The target is an Alphaproteobacteria protein annotated as "Membrane fusogenic activity".

Target sequence: MSTIDRLAEKLAEDTLKVQDALQEDRLYTEVAQVLAAASQSLEEAFLTEMRVRLAERKAREFLNTKVAAAKAALESQAPKPEQ

Starting nanobody, numbered sequentially along the chain: EVQLVESGGGLVQAGGSLRLFCAASGFTFSVYHIAWLRQAPGKRREWVADIDMLGEISYADSVKDRFTISRDNAKNTVSLQMNSLKPEDTAIYFCARSTGGLGGYDYDDLPANVYWGQGTQVTVSS

A model of the two together, with the target as the first chain:
């Protein structure tokens, strides 16, 4: 793993934590603008890490929706609670 | 080298349709916002639409429900399907790469590191 990759991974992790704490879901775009002024390579590595992490979040949300729907369907089909 | 090449412009009658394409190279296409801007004769360049790295889309109010932006990360292209065209849509259309959305910016206030191509002319006749 290159130094650029290591720095980008850590920065992406920290950026997501700050995004969550501040409820700013586009903060990473501002971080990327700072990086772009210095290094396109680091900017692209950072954005790659952000894309992977944000995509994983969207996939997780979808999965949670499927589980919730399945639970609701099973509960509507469940035998009546007994006496 | 960052390159963006627009194509698909032309002359069309009002109410007609056109599809524009933007071919990108020299950067990691999939992790950037791609936007369409346009510049009508005698006017400042204005934002039309953008699509972010997760596929989320925003449109200017003037084109909402008439234009559709899409991206193909495998081919490094973005397209703009333009329906129900009006004479006021006449402009040079530019494809742009940015790190964030461009909605709300005037051309004079664009963020640093926005790159765009040479543009493609769209002319809508009455």
């Amino acid at each position: 793993m290159s130094t650029i990759d290591r720095l980008a991974e850590k920065l992406a992790e920290d950026t997501l934590k700050v995004q969550d704490a501040l409820q700013e879901d586009r903060l990473y775009t501002e971080v990327a603008q700072v990086l772009a002024a210095a290094s396109q390579s680091l900017e692209e590595a950072f954005l790659t890490e952000m894309r992977v992490r944000l995509a994983e979040r969207k996939a997780r949300e979808f999965l949670n929706t499927k589980v919730a729907a399945a639970k609701a369907a099973l509960e509507s089909q469940a035998p009546k609670p007994e006496q | 080298e960052v390159q963006l090449v627009e194509s698909g412009g032309g002359l069309v009658q009002a109410g007609g349709s056109l599809r524009l394409f933007c071919a990108a190279s020299g950067f990691t296409f999939s992790v950037y916002h791609i936007a369409w801007l346009r510049q009508a004769p005698g006017k400042r360049r204005e934002w039309v639409a953008d699509i972010d790295m997760l596929g989320e889309i925003s449109y200017a109010d003037s084109v909402k429900d008439r234009f559709t932006i899409s991206r193909d990360n495998a081919k490094n292209t973005v397209s703009l399907q333009m329906n129900s065209l009006k004479p006021e849509d006449t402009a040079i259309y530019f494809c742009a790469r940015s790190t964030g959305g461009l909605g709300g910016y005037d051309y004079d206030d664009l963020p640093a590191n926005v790159y765009w191509g040479q543009g493609t002319q769209v002319t809508v006749s009455s």

All structures and binding outcomes here are computed predictions, not measurements.

## Round 1: Met53 and Thr99

Problem: What does M53A/T99L do to the starting nanobody?

Solution: Predicted affinity falls sharply, and no reliable binding pose emerges. In the parent, binder Met53 lies against target Tyr28, Met50 and Arg51, and binder Thr99 touches target Ala32. Alanine would give up much of methionine's nonpolar surface, but the two mutations cannot be judged separately. Both are dropped.

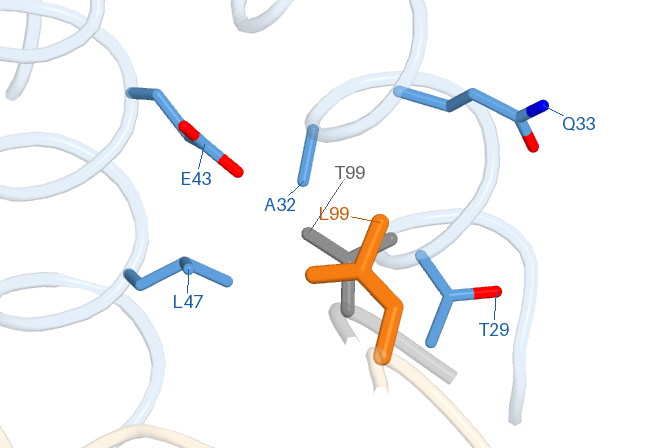
T99L beside target Thr29, Ala32 and Glu43, with the old side chain gray, the new one orange and target residues blue. Dashes in these pictures mark polar contacts in a single prediction; the description keeps to bonds found in a majority of the models.

## Round 2: Leu54

Problem: How does L54D in CDR2 fare?

Solution: It is predicted to be strongly deleterious and is discarded. Binder Leu54 rests against target Leu54, Ala55 and Lys58, whereas the mutant cannot be placed with confidence. A carboxylate probably suits this largely nonpolar patch poorly, despite the nearby lysine.

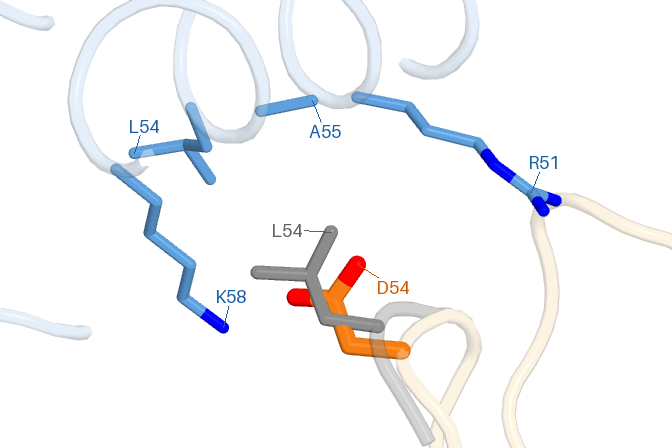
L54D with target Arg51, Leu54, Ala55 and Lys58.

## Round 3: Thr99

Problem: What follows from T99H in CDR3?

Solution: Predicted affinity rises, and this becomes the parent. Threonine touches only target Ala32; histidine also reaches target Thr29 and Gln33 and hydrogen-bonds to Glu43. Elsewhere, binder Tyr32 gains a hydrogen bond to target Glu44, and binder Asn113 eases off target Ala36. The larger polar ring seems to fill the site better.

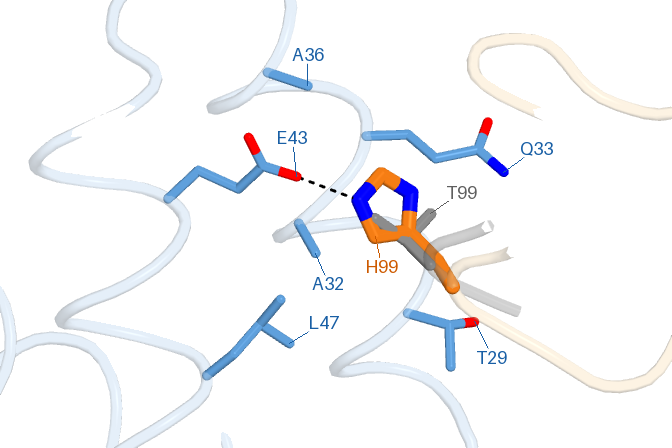
T99H with target Thr29, Ala32, Gln33 and Glu43.

## Round 4: Ser30 and Leu54

Problem: What is the effect of S30D/L54G?

Solution: The modelled interface deteriorates badly, leaving no dependable pose, so the parent stays. Glycine removes the side chain that covers target Leu54 and Ala55, while aspartate adds charge where the binder has a backbone hydrogen bond with target Arg51. Either mutation could be responsible.

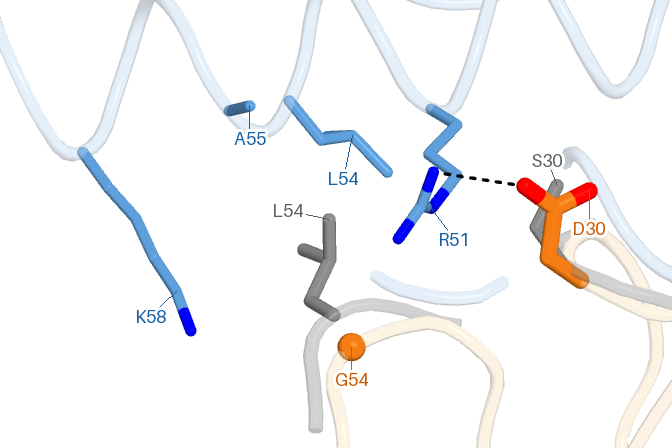
S30D/L54G with target Arg51, Leu54, Ala55 and Lys58.

## Round 5: Gly100 and Asn113

Problem: How does G100Q/N113W compare with the parent?

Solution: It ranks lower and is set aside. Both original residues only graze the target. Glutamine still just brushes target Thr29 and Gln33, and tryptophan settles against Gln33, but binder His99 loses its packing on target Thr29. The added bulk may disturb that neighboring contact.

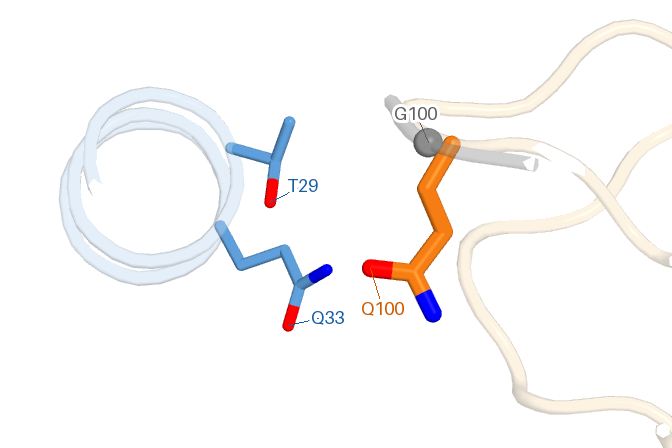
G100Q with target Thr29 and Gln33.

## Round 6: Leu54

Problem: What happens with L54I?

Solution: The mutation is predicted to be neutral, and leucine stays. Isoleucine still covers target Leu54 and Ala55 and adds packing and a backbone hydrogen bond with target Lys58, but binder Glu56 loses its salt bridge to that lysine. Gain and loss may cancel.

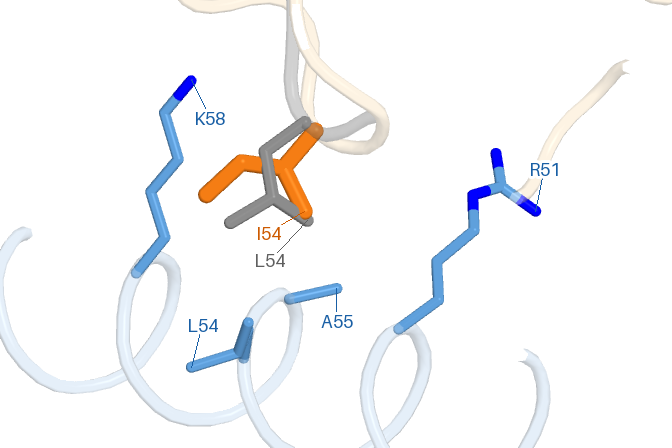
L54I with target Leu54, Ala55 and Lys58.

## Round 7: Thr28

Problem: What does T28K do in CDR1?

Solution: The modelled interface improves, and the mutation is carried forward. The parent's threonine makes only a hydrogen bond to target Glu44. Lysine lies along Glu44, forms a backbone hydrogen bond with it and also hydrogen-bonds to target Thr48. Longer reach probably contributes, as may positive charge near an acidic residue.

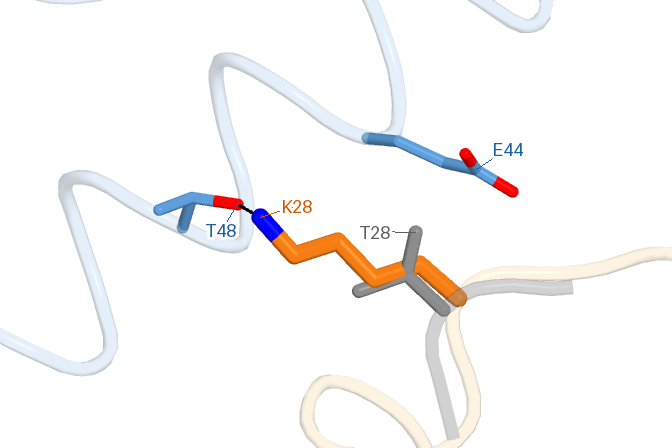
T28K with target Glu44 and Thr48.

## Round 8: Lys28

Problem: Where does K28R rank?

Solution: It ranks about level with the parent, which keeps lysine. Arginine reproduces the contacts with target Glu44 and Thr48, suggesting that either long, basic side chain serves.

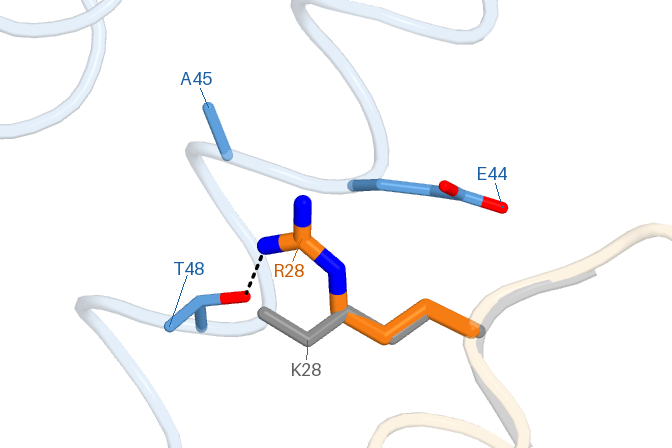
K28R with target Glu44, Ala45 and Thr48.

## Round 9: Val31

Problem: How does the design respond to V31S?

Solution: Predicted affinity falls steeply, so valine is retained. Valine sits against target Leu47 and Thr48. Serine still touches Leu47 but trades packing on Thr48 for a hydrogen bond, while binder Lys28 loses its own bond to that threonine. New packing between binder Leu54 and target Arg51 does not compensate. A snug nonpolar fit seems to matter here.

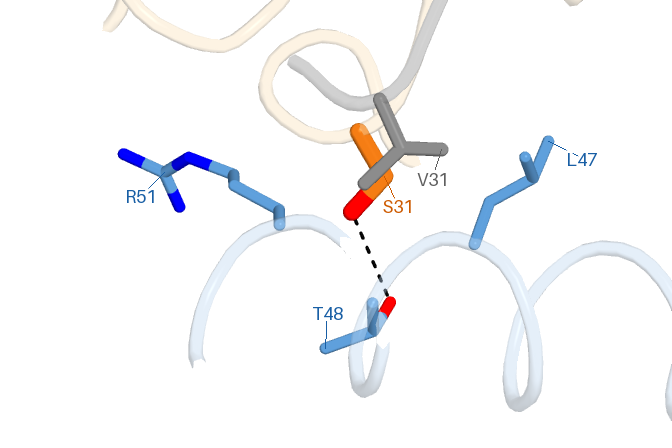
V31S with target Leu47, Thr48 and Arg51.

## Round 10: Tyr32

Problem: What comes of Y32V?

Solution: It is expected to hurt greatly and is rejected. Binder Tyr32 hydrogen-bonds to target Glu43 and lies against Glu43, Glu44 and Leu47. Valine makes no lasting contact, presumably because it lacks both the ring's reach and its hydroxyl.

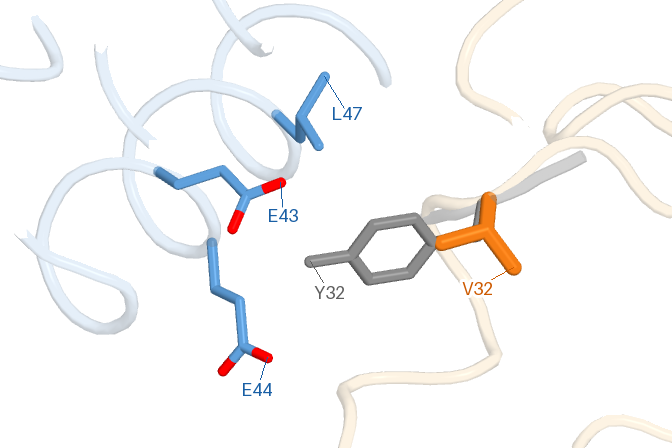
Y32V with target Glu43, Glu44 and Leu47.

## Round 11: Val31

Problem: How does V31Y fare?

Solution: The design ranks far lower, and valine again stays. Its packing on target Leu47 and Thr48 gives way to a complex too uncertain to interpret. Tyrosine may be too large for a site where serine seems too small or polar.

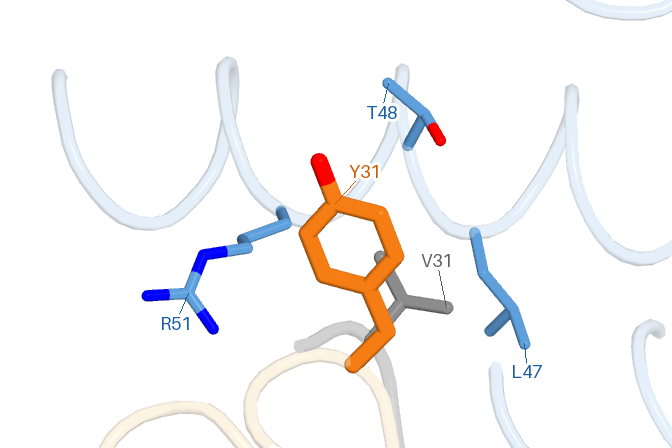
V31Y with target Leu47, Thr48 and Arg51.

## Round 12: Gly100

Problem: What is the effect of G100R?

Solution: Predicted affinity is essentially unchanged, and glycine remains. Arginine leans on target Thr29, which glycine only skims, but this apparently peripheral contact brings no clear advantage.

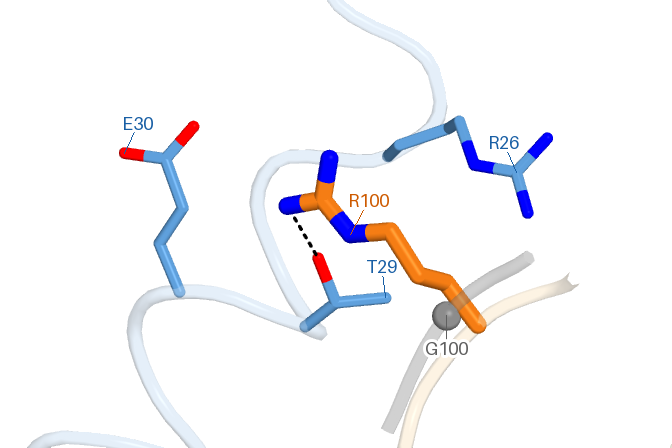
G100R with target Arg26, Thr29 and Glu30.

## Round 13: His99

Problem: What happens with H99N?

Solution: The modelled interface deteriorates, so the parent is kept. Asparagine preserves the hydrogen bond to target Glu43 and the contact with Ala32 but loses target Thr29 and Gln33. The ring's breadth therefore seems to count alongside its hydrogen bond.

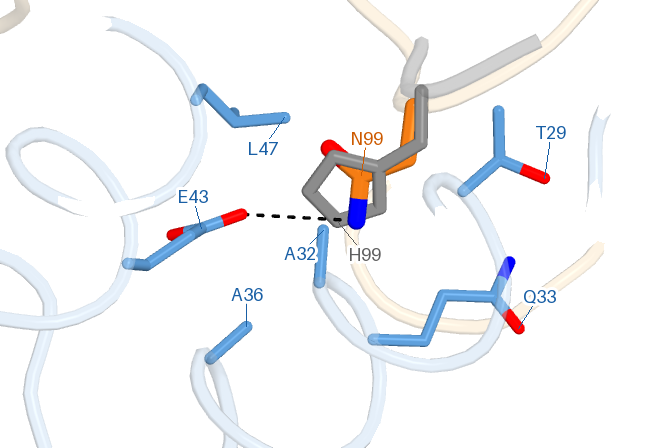
H99N with target Thr29, Ala32, Gln33 and Glu43.

## Round 14: Asn113

Problem: What does N113S do?

Solution: It is predicted to be neutral and is not adopted. Asparagine only brushes target Gln33 and Ala36, and serine only Gln33, so there seems little to lose.

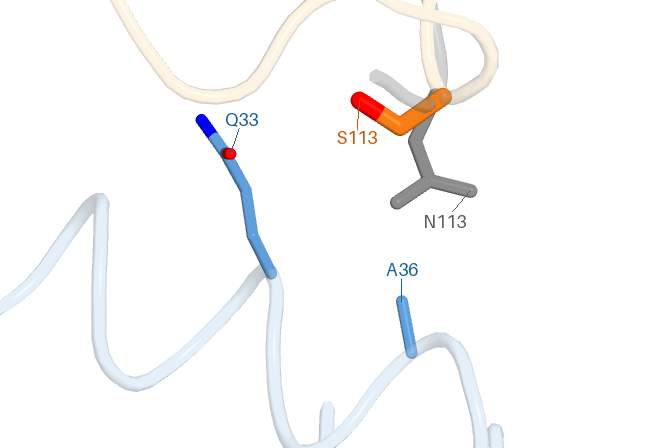
N113S with target Gln33 and Ala36.

## Round 15: Ser30

Problem: How does S30I compare with the parent?

Solution: The two rank about equally, and serine stays. Either residue makes a backbone hydrogen bond with target Arg51, an interaction that appears indifferent to this change of side chain.

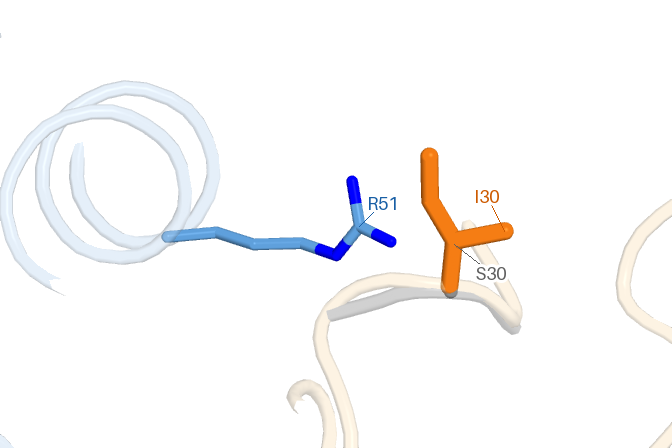
S30I with target Arg51.

## Round 16: His33 and His99

Problem: What follows from H33T/H99Y?

Solution: The pair is predicted to be beneficial, and both mutations are kept. Binder Tyr99 retains histidine's contacts with target Thr29, Ala32 and Gln33 and its hydrogen bond to Glu43, and adds packing against target Glu43 and Leu47. Binder Tyr32 cedes its packing on Glu43. Binder His33 only grazes target Tyr28, and threonine has no persistent contact. The larger ring is a plausible cause, but neither mutation is tested alone.

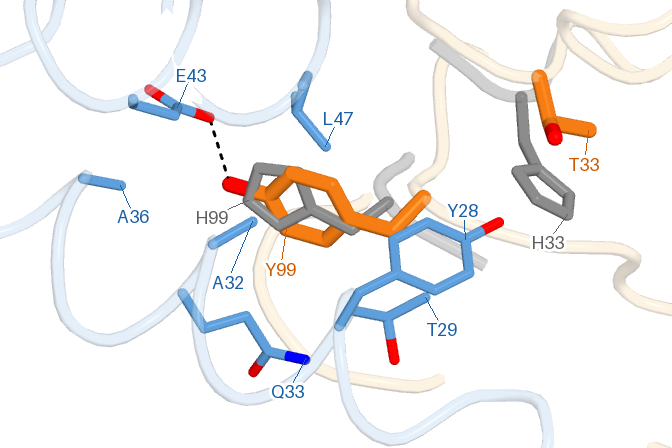
H33T/H99Y with target Tyr28, Thr29, Ala32, Gln33, Glu43 and Leu47.

## Round 17: Met53

Problem: How does the design respond to M53D?

Solution: Predicted affinity falls a long way, and methionine is retained. Aspartate keeps the packing and backbone hydrogen bond with target Arg51 but loses target Tyr28 and Met50. A short, charged side chain probably cannot cover that hydrophobic surface.

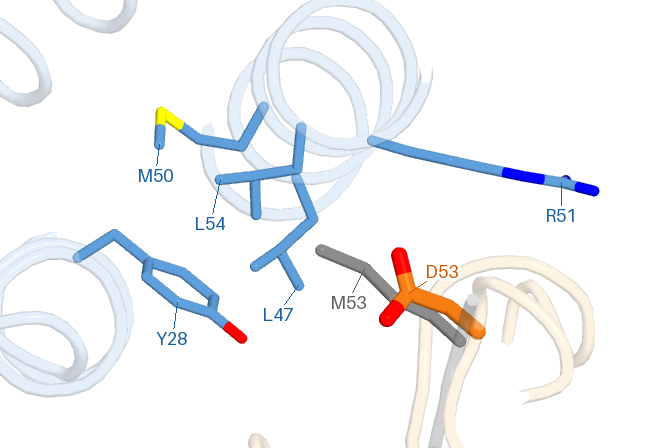
M53D with target Tyr28, Met50 and Arg51.

## The final design

The best design comes from round 16 and carries T28K/H33T/T99Y relative to the start. It ranks far higher than the starting nanobody, and its interface is predicted with moderate confidence.

Final sequence: EVQLVESGGGLVQAGGSLRLFCAASGFKFSVYTIAWLRQAPGKRREWVADIDMLGEISYADSVKDRFTISRDNAKNTVSLQMNSLKPEDTAIYFCARSYGGLGGYDYDDLPANVYWGQGTQVTVSS

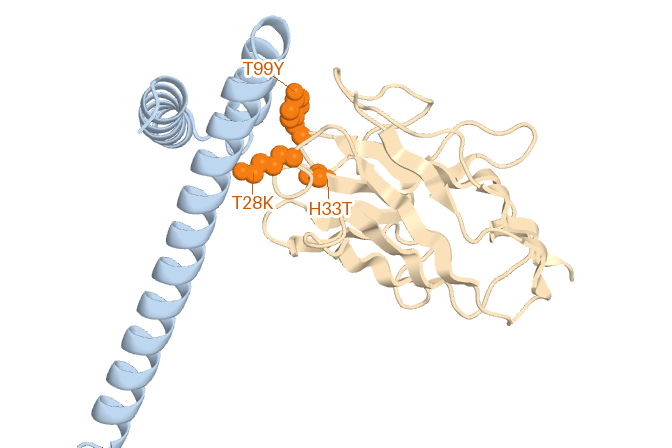
The whole final complex, with the target pale blue, the binder pale orange and the side chains changed by T28K/H33T/T99Y as orange spheres.

## What this target wants

In binder CDR1, the predictions favor lysine or arginine at 28, reaching target Glu44 and Thr48; compact, nonpolar valine at 31, against target Leu47 and Thr48; and tyrosine at 32, hydrogen-bonded to target Glu43.

In CDR2 they favor hydrophobic side chains: methionine at 53 for target Tyr28 and Met50, and leucine or isoleucine at 54 for target Leu54 and Ala55. In CDR3, position 99 does best with a ring that spans target Thr29, Ala32 and Gln33 while hydrogen-bonding to Glu43. Histidine serves, and tyrosine paired with binder Thr33 ranks highest.

The predictions argue against aspartate at binder 53 or 54, serine or tyrosine at 31, and replacing the rings at 32 or 99 with smaller side chains. The single mutations tried at binder 30, 100 and 113 are tolerated but offer no predicted gain.